The target is a DUF3293 domain-containing protein from Aquimonas, and the sequence used here may be a single domain of it. The site combines a helical face near the N terminus with two loop regions. The binder is a helical minibinder of 89 residues. All structures and binding effects described here are model predictions, and none is an experimental finding.

Target sequence: MDDDLRKRFEPLYRATDYVVEDPRLQCRLRIDEPCERLSHWLRLQGYAAAAFITACNPRSEIRTDAENREAMARLRSAVEALGLPALRGLGRAQVGDHHEPSLLVPGLALEAAHALMRRFQQNAFVWFERAAGRARLEWVQPHPDQ

Starting binder sequence: SPKKLSEAEAREIAEELIEKEGLTRKEFDQIFLFNALRYGDFTPEEQQEVKKAAGTGNLEDQARLIAKMSPEGQAKLVEALRSYVRRKK

The predicted pose of the binder on its target:
């Protein structure tokens, strides 16, 4: 993703609530803000980190609900194939009605999150390390040899 | 080379897509937002106007902002809308 396009989209990603709404965990992340509930939950479950990811609207190109449901099913299957839990989440714009189905995936390694999000053509995802205690915006990196 | 759309022409296209082609207002707003940011070559202040117009669903402001885009950017935004409508079927 070129640097100019990052600057144009970053404010939108920062103006989003990243909501976990799963029976196992309910919390809300915001970029660069703490989330004690997630940090505590990760510690109790034995995870060092989690990724908040989506397969919806690749490259921020708006897809239909049917297309996004199919993409999310593929993402959930890929996460389950890694042996990791996939907690139900939602990216919700703070202003307006836009929202995106998402997953919180505890135990996903950062490199694996990048590889997965490259596969699903995503610009960015939210990364949370228990030790840091706050969410950060992670721009999907191109494959090292590309 | 594509012809530049006036504000009135942009509004007419938007109204046709919403009223006759089944595009919801919310869908239009989101496609407008991301494609105006992607192709609009707007200043940072104008990018804030784009975000506000999309968030409020103000079609007059959206049409005005589309009219400020280059003919090439306008064509890409309109094709994104039309492509979405075709895929919805």
């Amino acid at each position: 993703m070129d640097d100019d396009l990052r600057k144009r989209f970053e404010p939108l990603y920062r103006a989003t609530d990243y909501v976990v709404e799963d029976p196992r965990l309910q919390c809300r992340l915001r970029i660069d803000e703490p989330c004690e509930r997630l940090s505590h939950w990760l510690r109790l479950q034995g995870y060092a980190a989690a990724a908040f990811i989506t397969a919806c609207n690749p490259r921020s190109e708006i897809r239909t609900d049917a297309e996004n449901r199919e993409a999310m099913a593929r993402l959930r299957s890929a996460v389950e194939a890694l042996g990791l839990p996939a907690l139900r989440g939602l990216g919700r714009a703070q202003v307006g009605d836009h929202h995106e189905p998402s997953l919180l995936v505890p135990g996903l390694a950062l490199e694996a999150a990048h590889a997965l999000m490259r596969r699903f053509q995503q610009n960015a995802f939210v990364w949370f390390e228990r030790a840091a205690g706050r969410a950060r915006l992670e721009w999907v990196q191109p494959h090292p040899d590309q | 080379s594509p012809k530049k759309l006036s504000e009135a022409e942009a509004r007419e296209i938007a109204e046709e897509l919403i009223e006759k082609e089944g595009l919801t207002r919310k869908e239009f707003d989101q496609i407008f937002l991301f494609n105006a940011l992607r192709y609009g070559d707007f200043t940072p202040e104008e990018q804030q106007e784009v975000k506000k117009a999309a968030g409020t669903g103000n079609l007059e402001d959206q049409a005005r902002l589309i009219a400020k885009m280059s003919p090439e950017g306008q064509a890409k935004l309109v094709e994104a809308l039309r492509s979405y409508v075709r895929r919805k079927k």

Residues belong to the binder unless identified as the target's. At the start, binder helix 2 supplies most of the interface, reaching target L5, R8, F9 and L12 on the helical face and target R59, S60, I62, D97 and H98 in the loops. Helix 3 touches target L12, and helix 5 lies along target I62, R63 and T64. Each candidate is made from the current lead, initially the starting design, and compared with it.

Candidate 1 combines I31T, L33T and F34Y in helix 2. Their predicted effect is to reduce binding greatly. In the lead, I31 rests against target I62, L33 against target L12, and F34 against target F9, L12, S60 and I62. The candidate cannot be placed on the target with confidence, so its contacts are unknown. Each mutation adds a hydroxyl to a largely nonpolar contact, a plausible cost that cannot be assigned to any one of them.

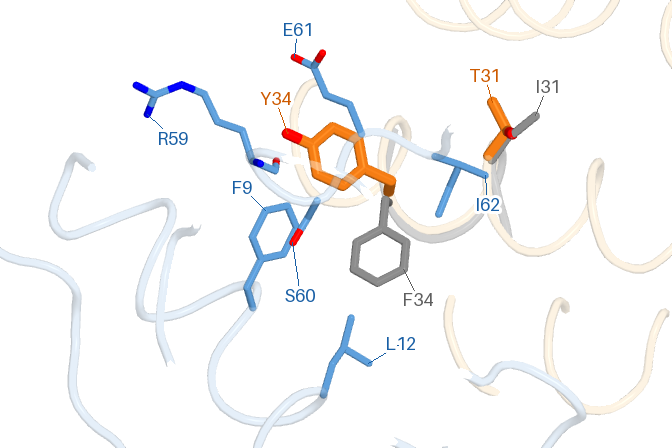
F34Y and I31T, laid onto the earlier design's pose near target F9, L12, S60 and I62, with old side chains gray, new ones orange and target residues blue. Here and below, any dashes link polar atoms that lie close in one sampled model; the description keeps to bonds found in a majority of the models.

Candidate 2 carries K51P in helix 3 and is predicted to bind more tightly than the current lead. K51 lies against target L12, whereas the proline only grazes target V95, and R38 loses contact with target L5. These contacts do not explain the gain, although removing a charge from beside a leucine may help. K51P is carried forward.

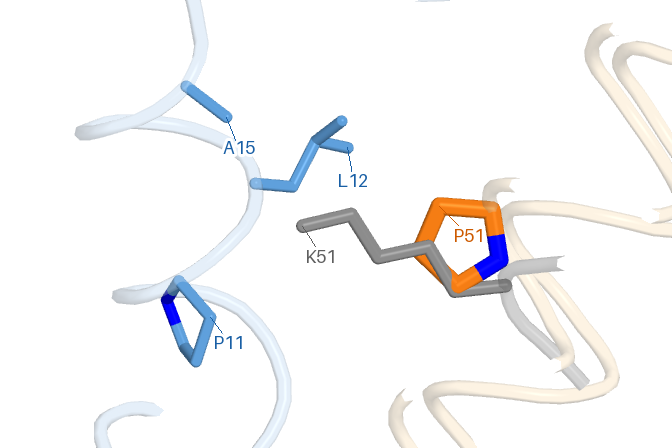
K51P, shown with target P11, L12 and A15.

If Q30F and L37Y in helix 2 and Y84T in helix 5 are introduced, as in candidate 3, binding is expected to weaken sharply. F30 keeps the contacts with target I62 and H98. Y37 still meets target F9 and L12 but lacks the leucine's backbone hydrogen bond to target R8. The small T84 gives up target R63 and T64 and hardly reaches target I62. F34 also loses target F9 and H98, and new contacts from P51 and A54 evidently do not compensate. Crowding at 37 and lost coverage at 84 are both possible causes.

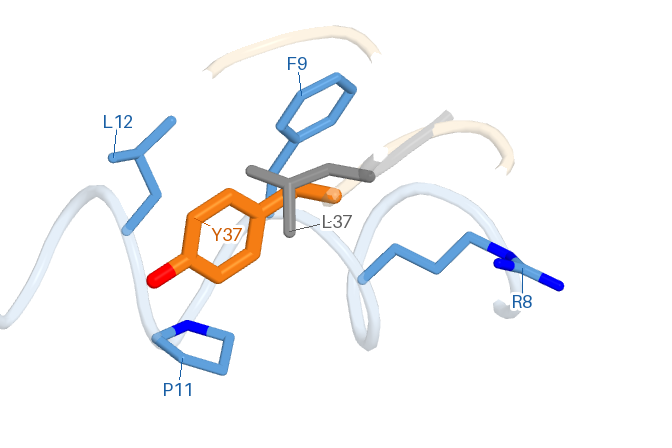
L37Y, shown with target R8, F9, P11 and L12.

For candidate 4, K52R in helix 3, the computed verdict is that binding holds steady. Lysine and arginine both merely brush target V95, so exchanging one positive side chain for another at this edge changes little. The lead is retained.

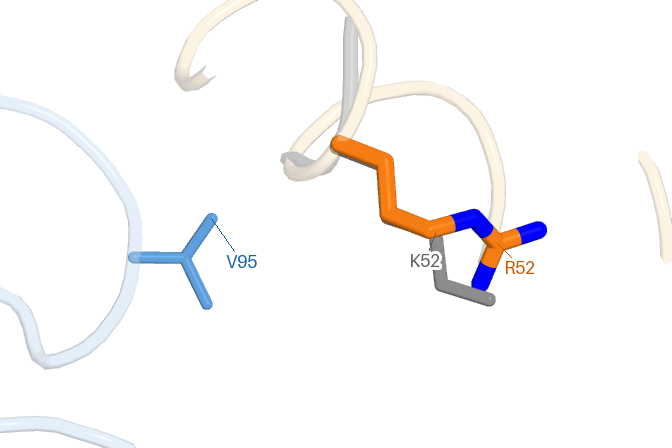
K52R, shown with target V95.

With L37I in helix 2, candidate 5, the modelled association with the target improves. The isoleucine preserves the backbone hydrogen bond to target R8 and the contacts with target F9 and L12, and it now also packs against target R8. Isoleucine has the volume of leucine but branches closer to the backbone, so the gain probably reflects a better fit of shape. L37I joins K51P in the lead.

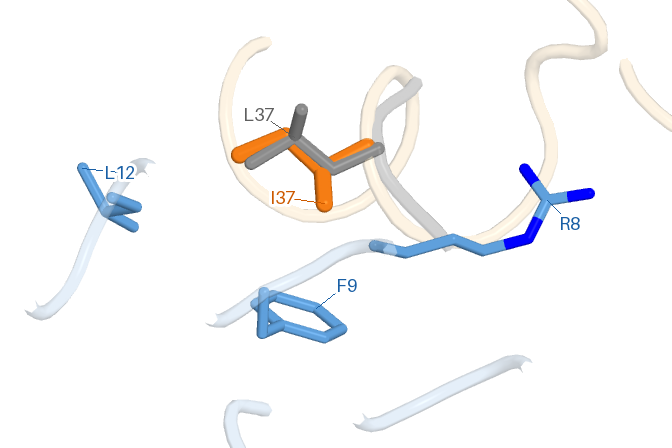
L37I, shown with target R8, F9 and L12.

Candidate 6, Y84H in helix 5, does essentially nothing to predicted binding. The histidine continues to cover target R63 and T64 but loses the tyrosine's contact with target I62. A smaller, more polar ring appears sufficient against this loop. Y84 stays.

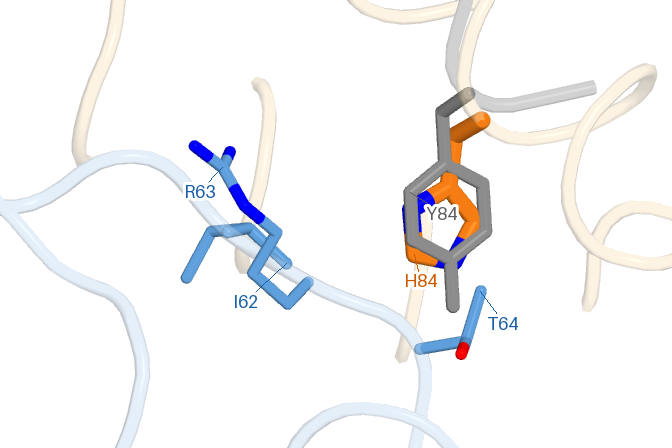
Y84H, shown with target I62, R63 and T64.

Candidate 7 combines D41N, in the loop after helix 2, with Q47I and P51I in helix 3, and is predicted to bind more tightly than the current lead. I47 settles against target R8 and P11, where glutamine makes no consistent contact. I51 engages target P11, L12 and A15, which the proline does not. R38 gains packing with target L5 and S60. In exchange, N41 gives up the aspartate's salt bridge to target R8, I37 loses its backbone hydrogen bond, and F34 leaves target H98. The added nonpolar packing probably outweighs these losses, though this comparison cannot apportion the credit. All three mutations are carried forward.

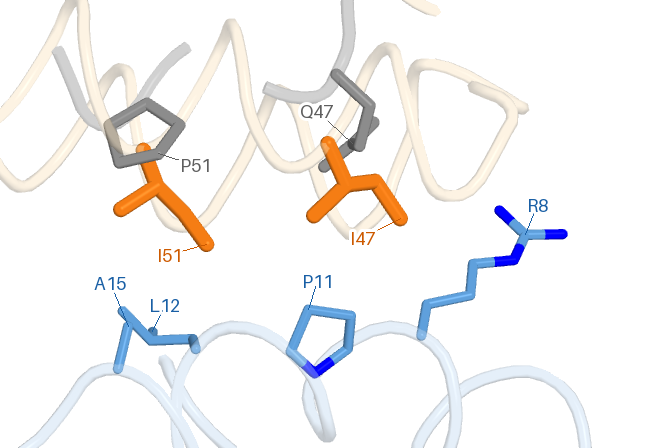
P51I and Q47I, shown with target R8, P11, L12 and A15.

If I31A and L33Y in helix 2 and I47Y in helix 3 are introduced, giving candidate 8, predicted binding weakens greatly. A31 still touches target I62, Y33 reaches target H98 as well as L12, and Y47 keeps target R8 but loses P11. F34 trades target F9 for N57 and E61, Q30 loses its hydrogen bond to target H98, and R38 loses target L5. The changes in size may unseat helix 2, but no single mutation can be blamed.

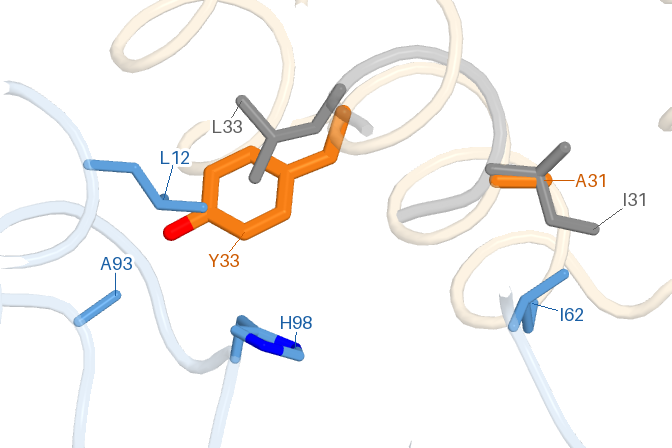
L33Y and I31A, shown with target L12, I62, A93 and H98.

The computed verdict for candidate 9, L33R in helix 2, is that binding worsens. Arginine maintains the contact with target L12, but R38 no longer packs against target L5 or S60. A charged group is probably a poorer neighbour for the target leucine, and it may also disturb the nearby R38.

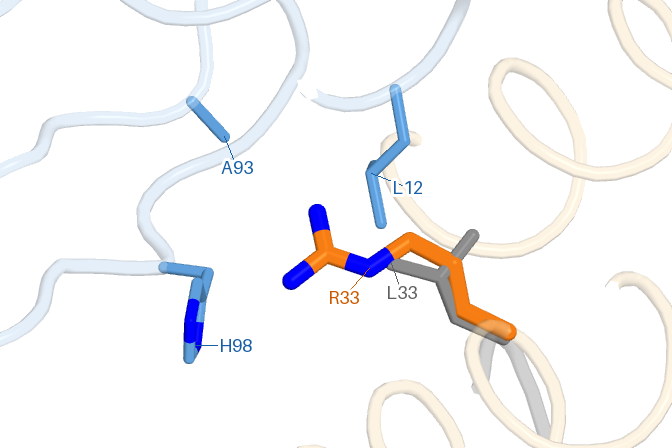
L33R, shown with target L12, A93 and H98.

With Q30R and F34E in helix 2 and R87K in helix 5, candidate 10, the modelled association deteriorates severely. R30 reproduces the glutamine's contacts with target I62 and H98. E34 retains target F9 and S60 but loses L12 and I62, and it lies against the similarly charged target E61. K87 remains near the positive target R63 without the arginine's hydrogen bond to the target I62 backbone. R38 also loses target L5 and S60. A carboxylate among nonpolar residues is a likely penalty, although it is not tested alone.

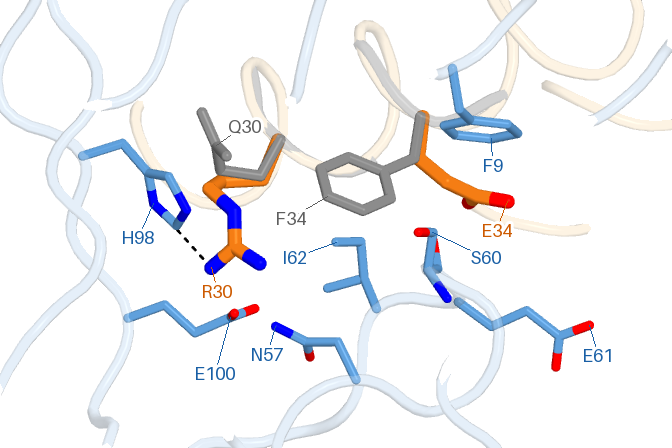
F34E and Q30R, shown with target F9, S60, E61, I62 and H98.

Candidate 11, F34L in helix 2, leaves predicted binding essentially unchanged. Leucine keeps target F9, S60 and I62 and loses only target L12. This suggests that a sizeable nonpolar side chain serves here without needing to be aromatic. F34 is retained.

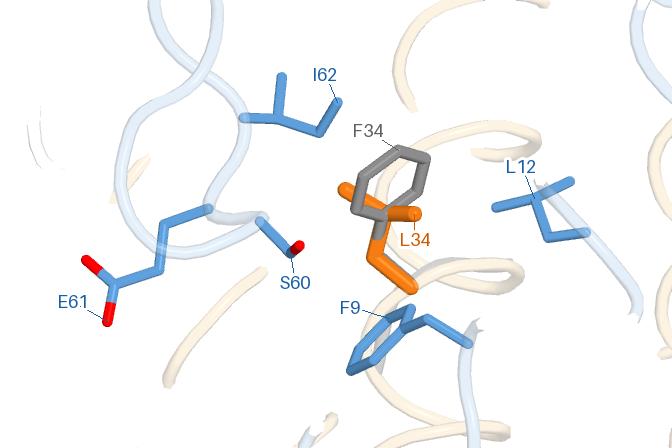
F34L, shown with target F9, L12, S60 and I62.

Candidate 12, T56V in helix 3, is predicted to bind more weakly than the current lead. Both side chains make only glancing contact with target V95, which does not account for the result. Elsewhere, R38 loses packing with target S60 and I51 with target A15, so the effect may be indirect.

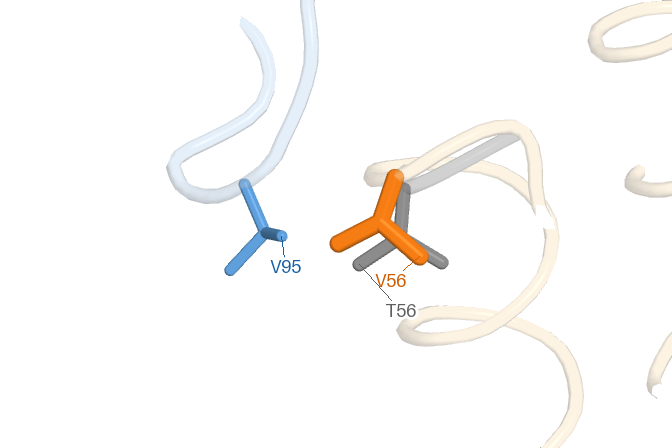
T56V, shown with target V95.

If K26E and F34H in helix 2 and Q48L in helix 3 are introduced, as in candidate 13, binding is expected to fall steeply. In the lead, F34 is central, while K26 only skirts target D97, H98 and H99 and Q48 skirts target P11. The candidate shifts its pose, and none of the new side chains holds a stable contact. R38 loses target L5 and its hydrogen bonds to target R8 and S60. A polar ring at 34 or an acid near target D97 could contribute.

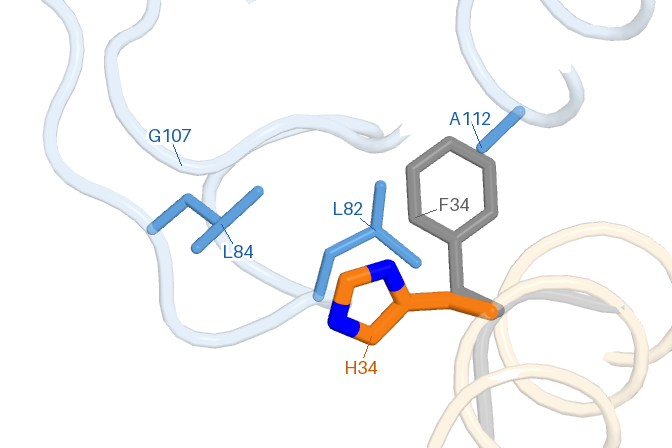
F34H, with the old binder laid onto the new pose and target L82, L84, G107 and A112 drawn.

For candidate 14, Q30M in helix 2, the computed verdict is steady binding. Methionine lies against target I62 and H98 as glutamine does, but lacks its hydrogen bond to the histidine. D29 now hydrogen-bonds to target H98 and K26 packs against it, which may offset the loss. The lead is unchanged.

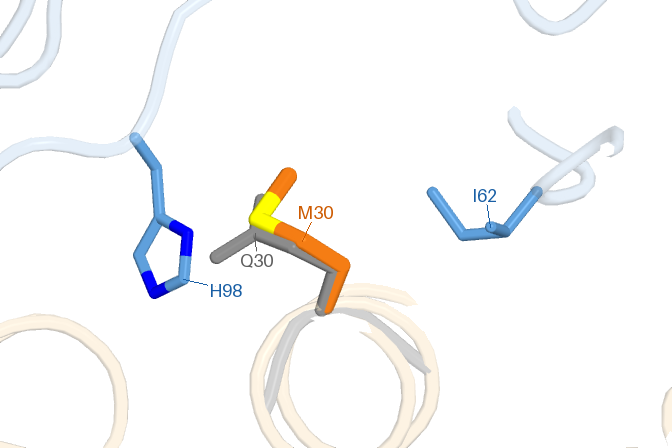
Q30M, shown with target I62 and H98.

With I51T in helix 3, candidate 15, the modelled association deteriorates greatly. Isoleucine covers target P11, L12 and A15, whereas threonine scarcely reaches target L12. R38 loses packing with target L5 and S60, and R87 loses its hydrogen bond to the target I62 backbone. This single mutation isolates the value of I51 and suggests that a short, polar side chain cannot cover this nonpolar patch.

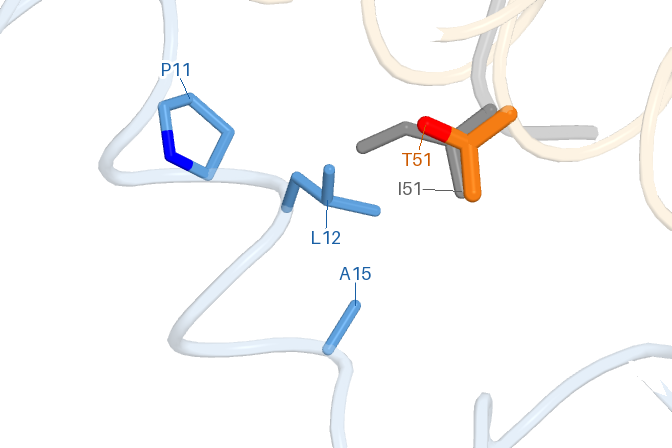
I51T, shown with target P11, L12 and A15.

Candidate 16 combines I37W in helix 2 with I47E and G55Q in helix 3. Their predicted effect is a large reduction in binding. The binder adopts a different pose, in which W37 leaves target R8 and F9, keeps L12, reaches S60, I62 and H98, and hydrogen-bonds to the target S60 backbone. E47 forms a salt bridge with target R8 but loses P11, and the marginal contact at 55 moves from target V95 and G96 to P11. The new polar bonds apparently cannot replace the original fit.

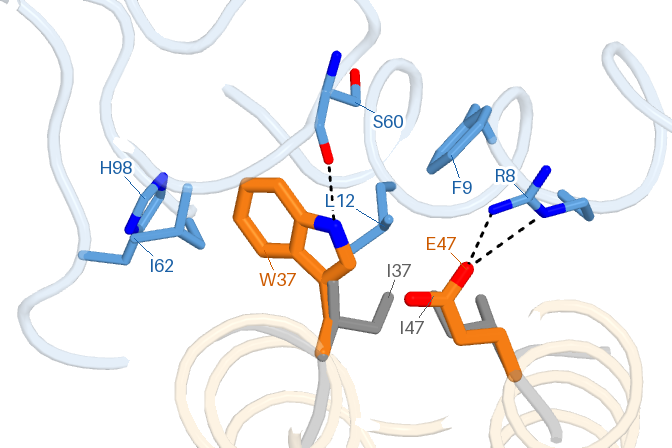
I37W and I47E, with the old binder laid onto the new pose and target R8, F9, L12, S60, I62 and H98 drawn.

Candidate 17, Q30L in helix 2, is predicted to bind about as well as the current lead. Leucine keeps the packing with target I62 and H98 and drops the hydrogen bond. Together with Q30M, this suggests that the bond is dispensable. Q30 stays.

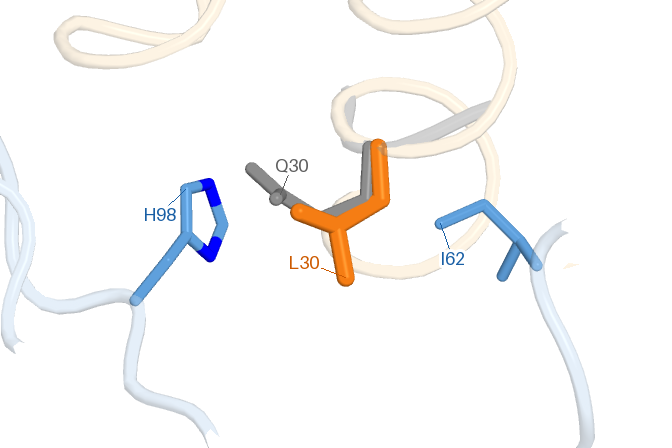
Q30L, shown with target I62 and H98.

If I47Q restores the original helix 3 residue, as in candidate 18, binding is expected to weaken markedly. Glutamine hydrogen-bonds to the target R8 backbone but gives up the isoleucine's packing against target R8 and P11. I51 also loses target L12, and R38 loses packing with target L5 and S60. The reversion shows that I47 matters in its own right, probably by covering the target's proline ring and arginine stem while supporting neighbouring contacts.

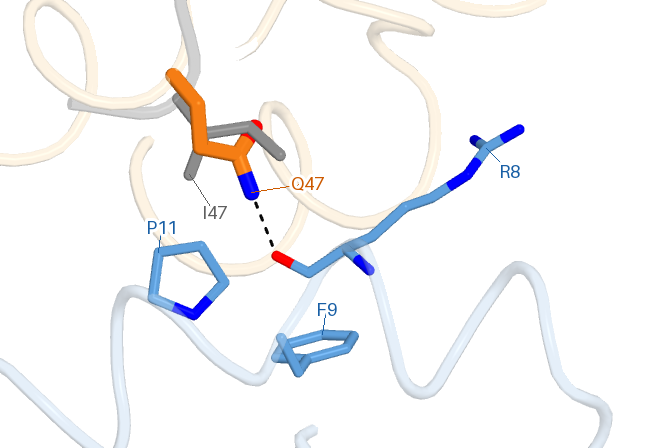
I47Q, shown with target R8, F9 and P11.

The computed verdict for candidate 19, I37F in helix 2, is much worse binding. Phenylalanine keeps target F9 and L12 but exchanges target R8 for P11. I51 loses target P11 and L12, and R38 loses packing with target S60, although F34 gains target H98. The ring seems to intrude on the surface that I51 occupies. Excess bulk would also fit the results with tyrosine and tryptophan at 37, though those come with other mutations.

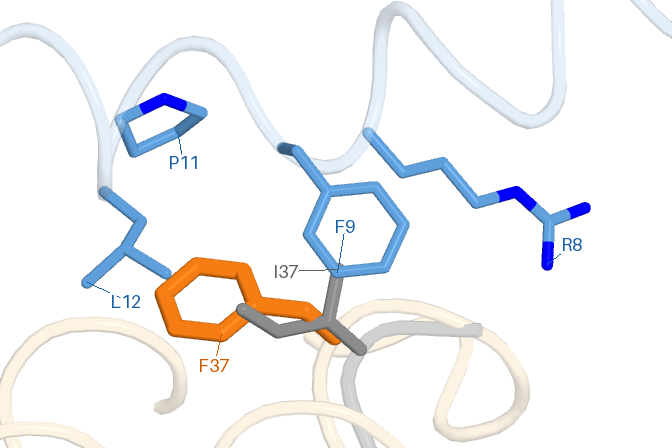
I37F, shown with target R8, F9, P11 and L12.

The best design overall is candidate 7, which differs from the start by L37I, D41N, Q47I and K51I. It is predicted to bind far better than the starting design, and its interface is modelled with confidence.

Final binder sequence: SPKKLSEAEAREIAEELIEKEGLTRKEFDQIFLFNAIRYGNFTPEEIQEVIKAAGTGNLEDQARLIAKMSPEGQAKLVEALRSYVRRKK

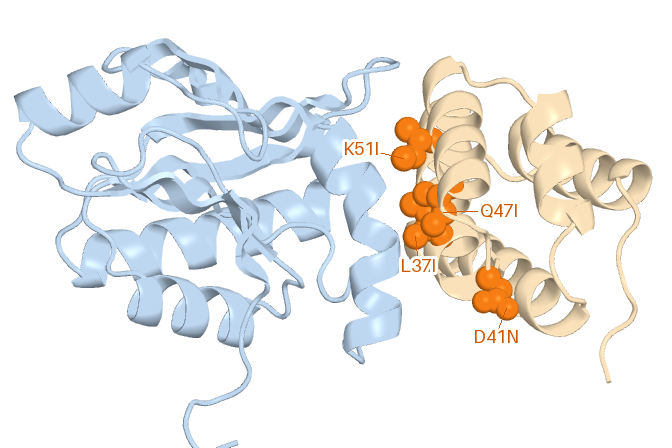
The whole final complex, with the target pale blue, the binder pale orange and side chains that differ from the start as orange spheres.

For this target, the predictions favor branched nonpolar side chains across the helical face formed by target R8, F9, P11, L12 and A15. Isoleucine is preferred at binder positions 37, 47 and 51, with leucine at 33. Position 34 bridges target F9 and the loop at target S60 and I62, and it accepts phenylalanine or leucine. R38 hydrogen-bonds to target R8 and the target R59 and S60 backbone, while I31 and R87 also engage target I62, although none of these binder residues is varied alone. There is latitude at 30 (glutamine, methionine or leucine), 52 (lysine or arginine) and 84 (tyrosine or histidine).

The predictions disfavor aromatic bulk at 37, glutamine at 47, threonine at 51, arginine at 33 and, for less clear reasons, valine at 56. Polar or charged residues at 34 also fare poorly, though only combinations test them. Around target R8, the modelled designs do better by keeping close nonpolar packing than by trading it for a hydrogen bond or salt bridge.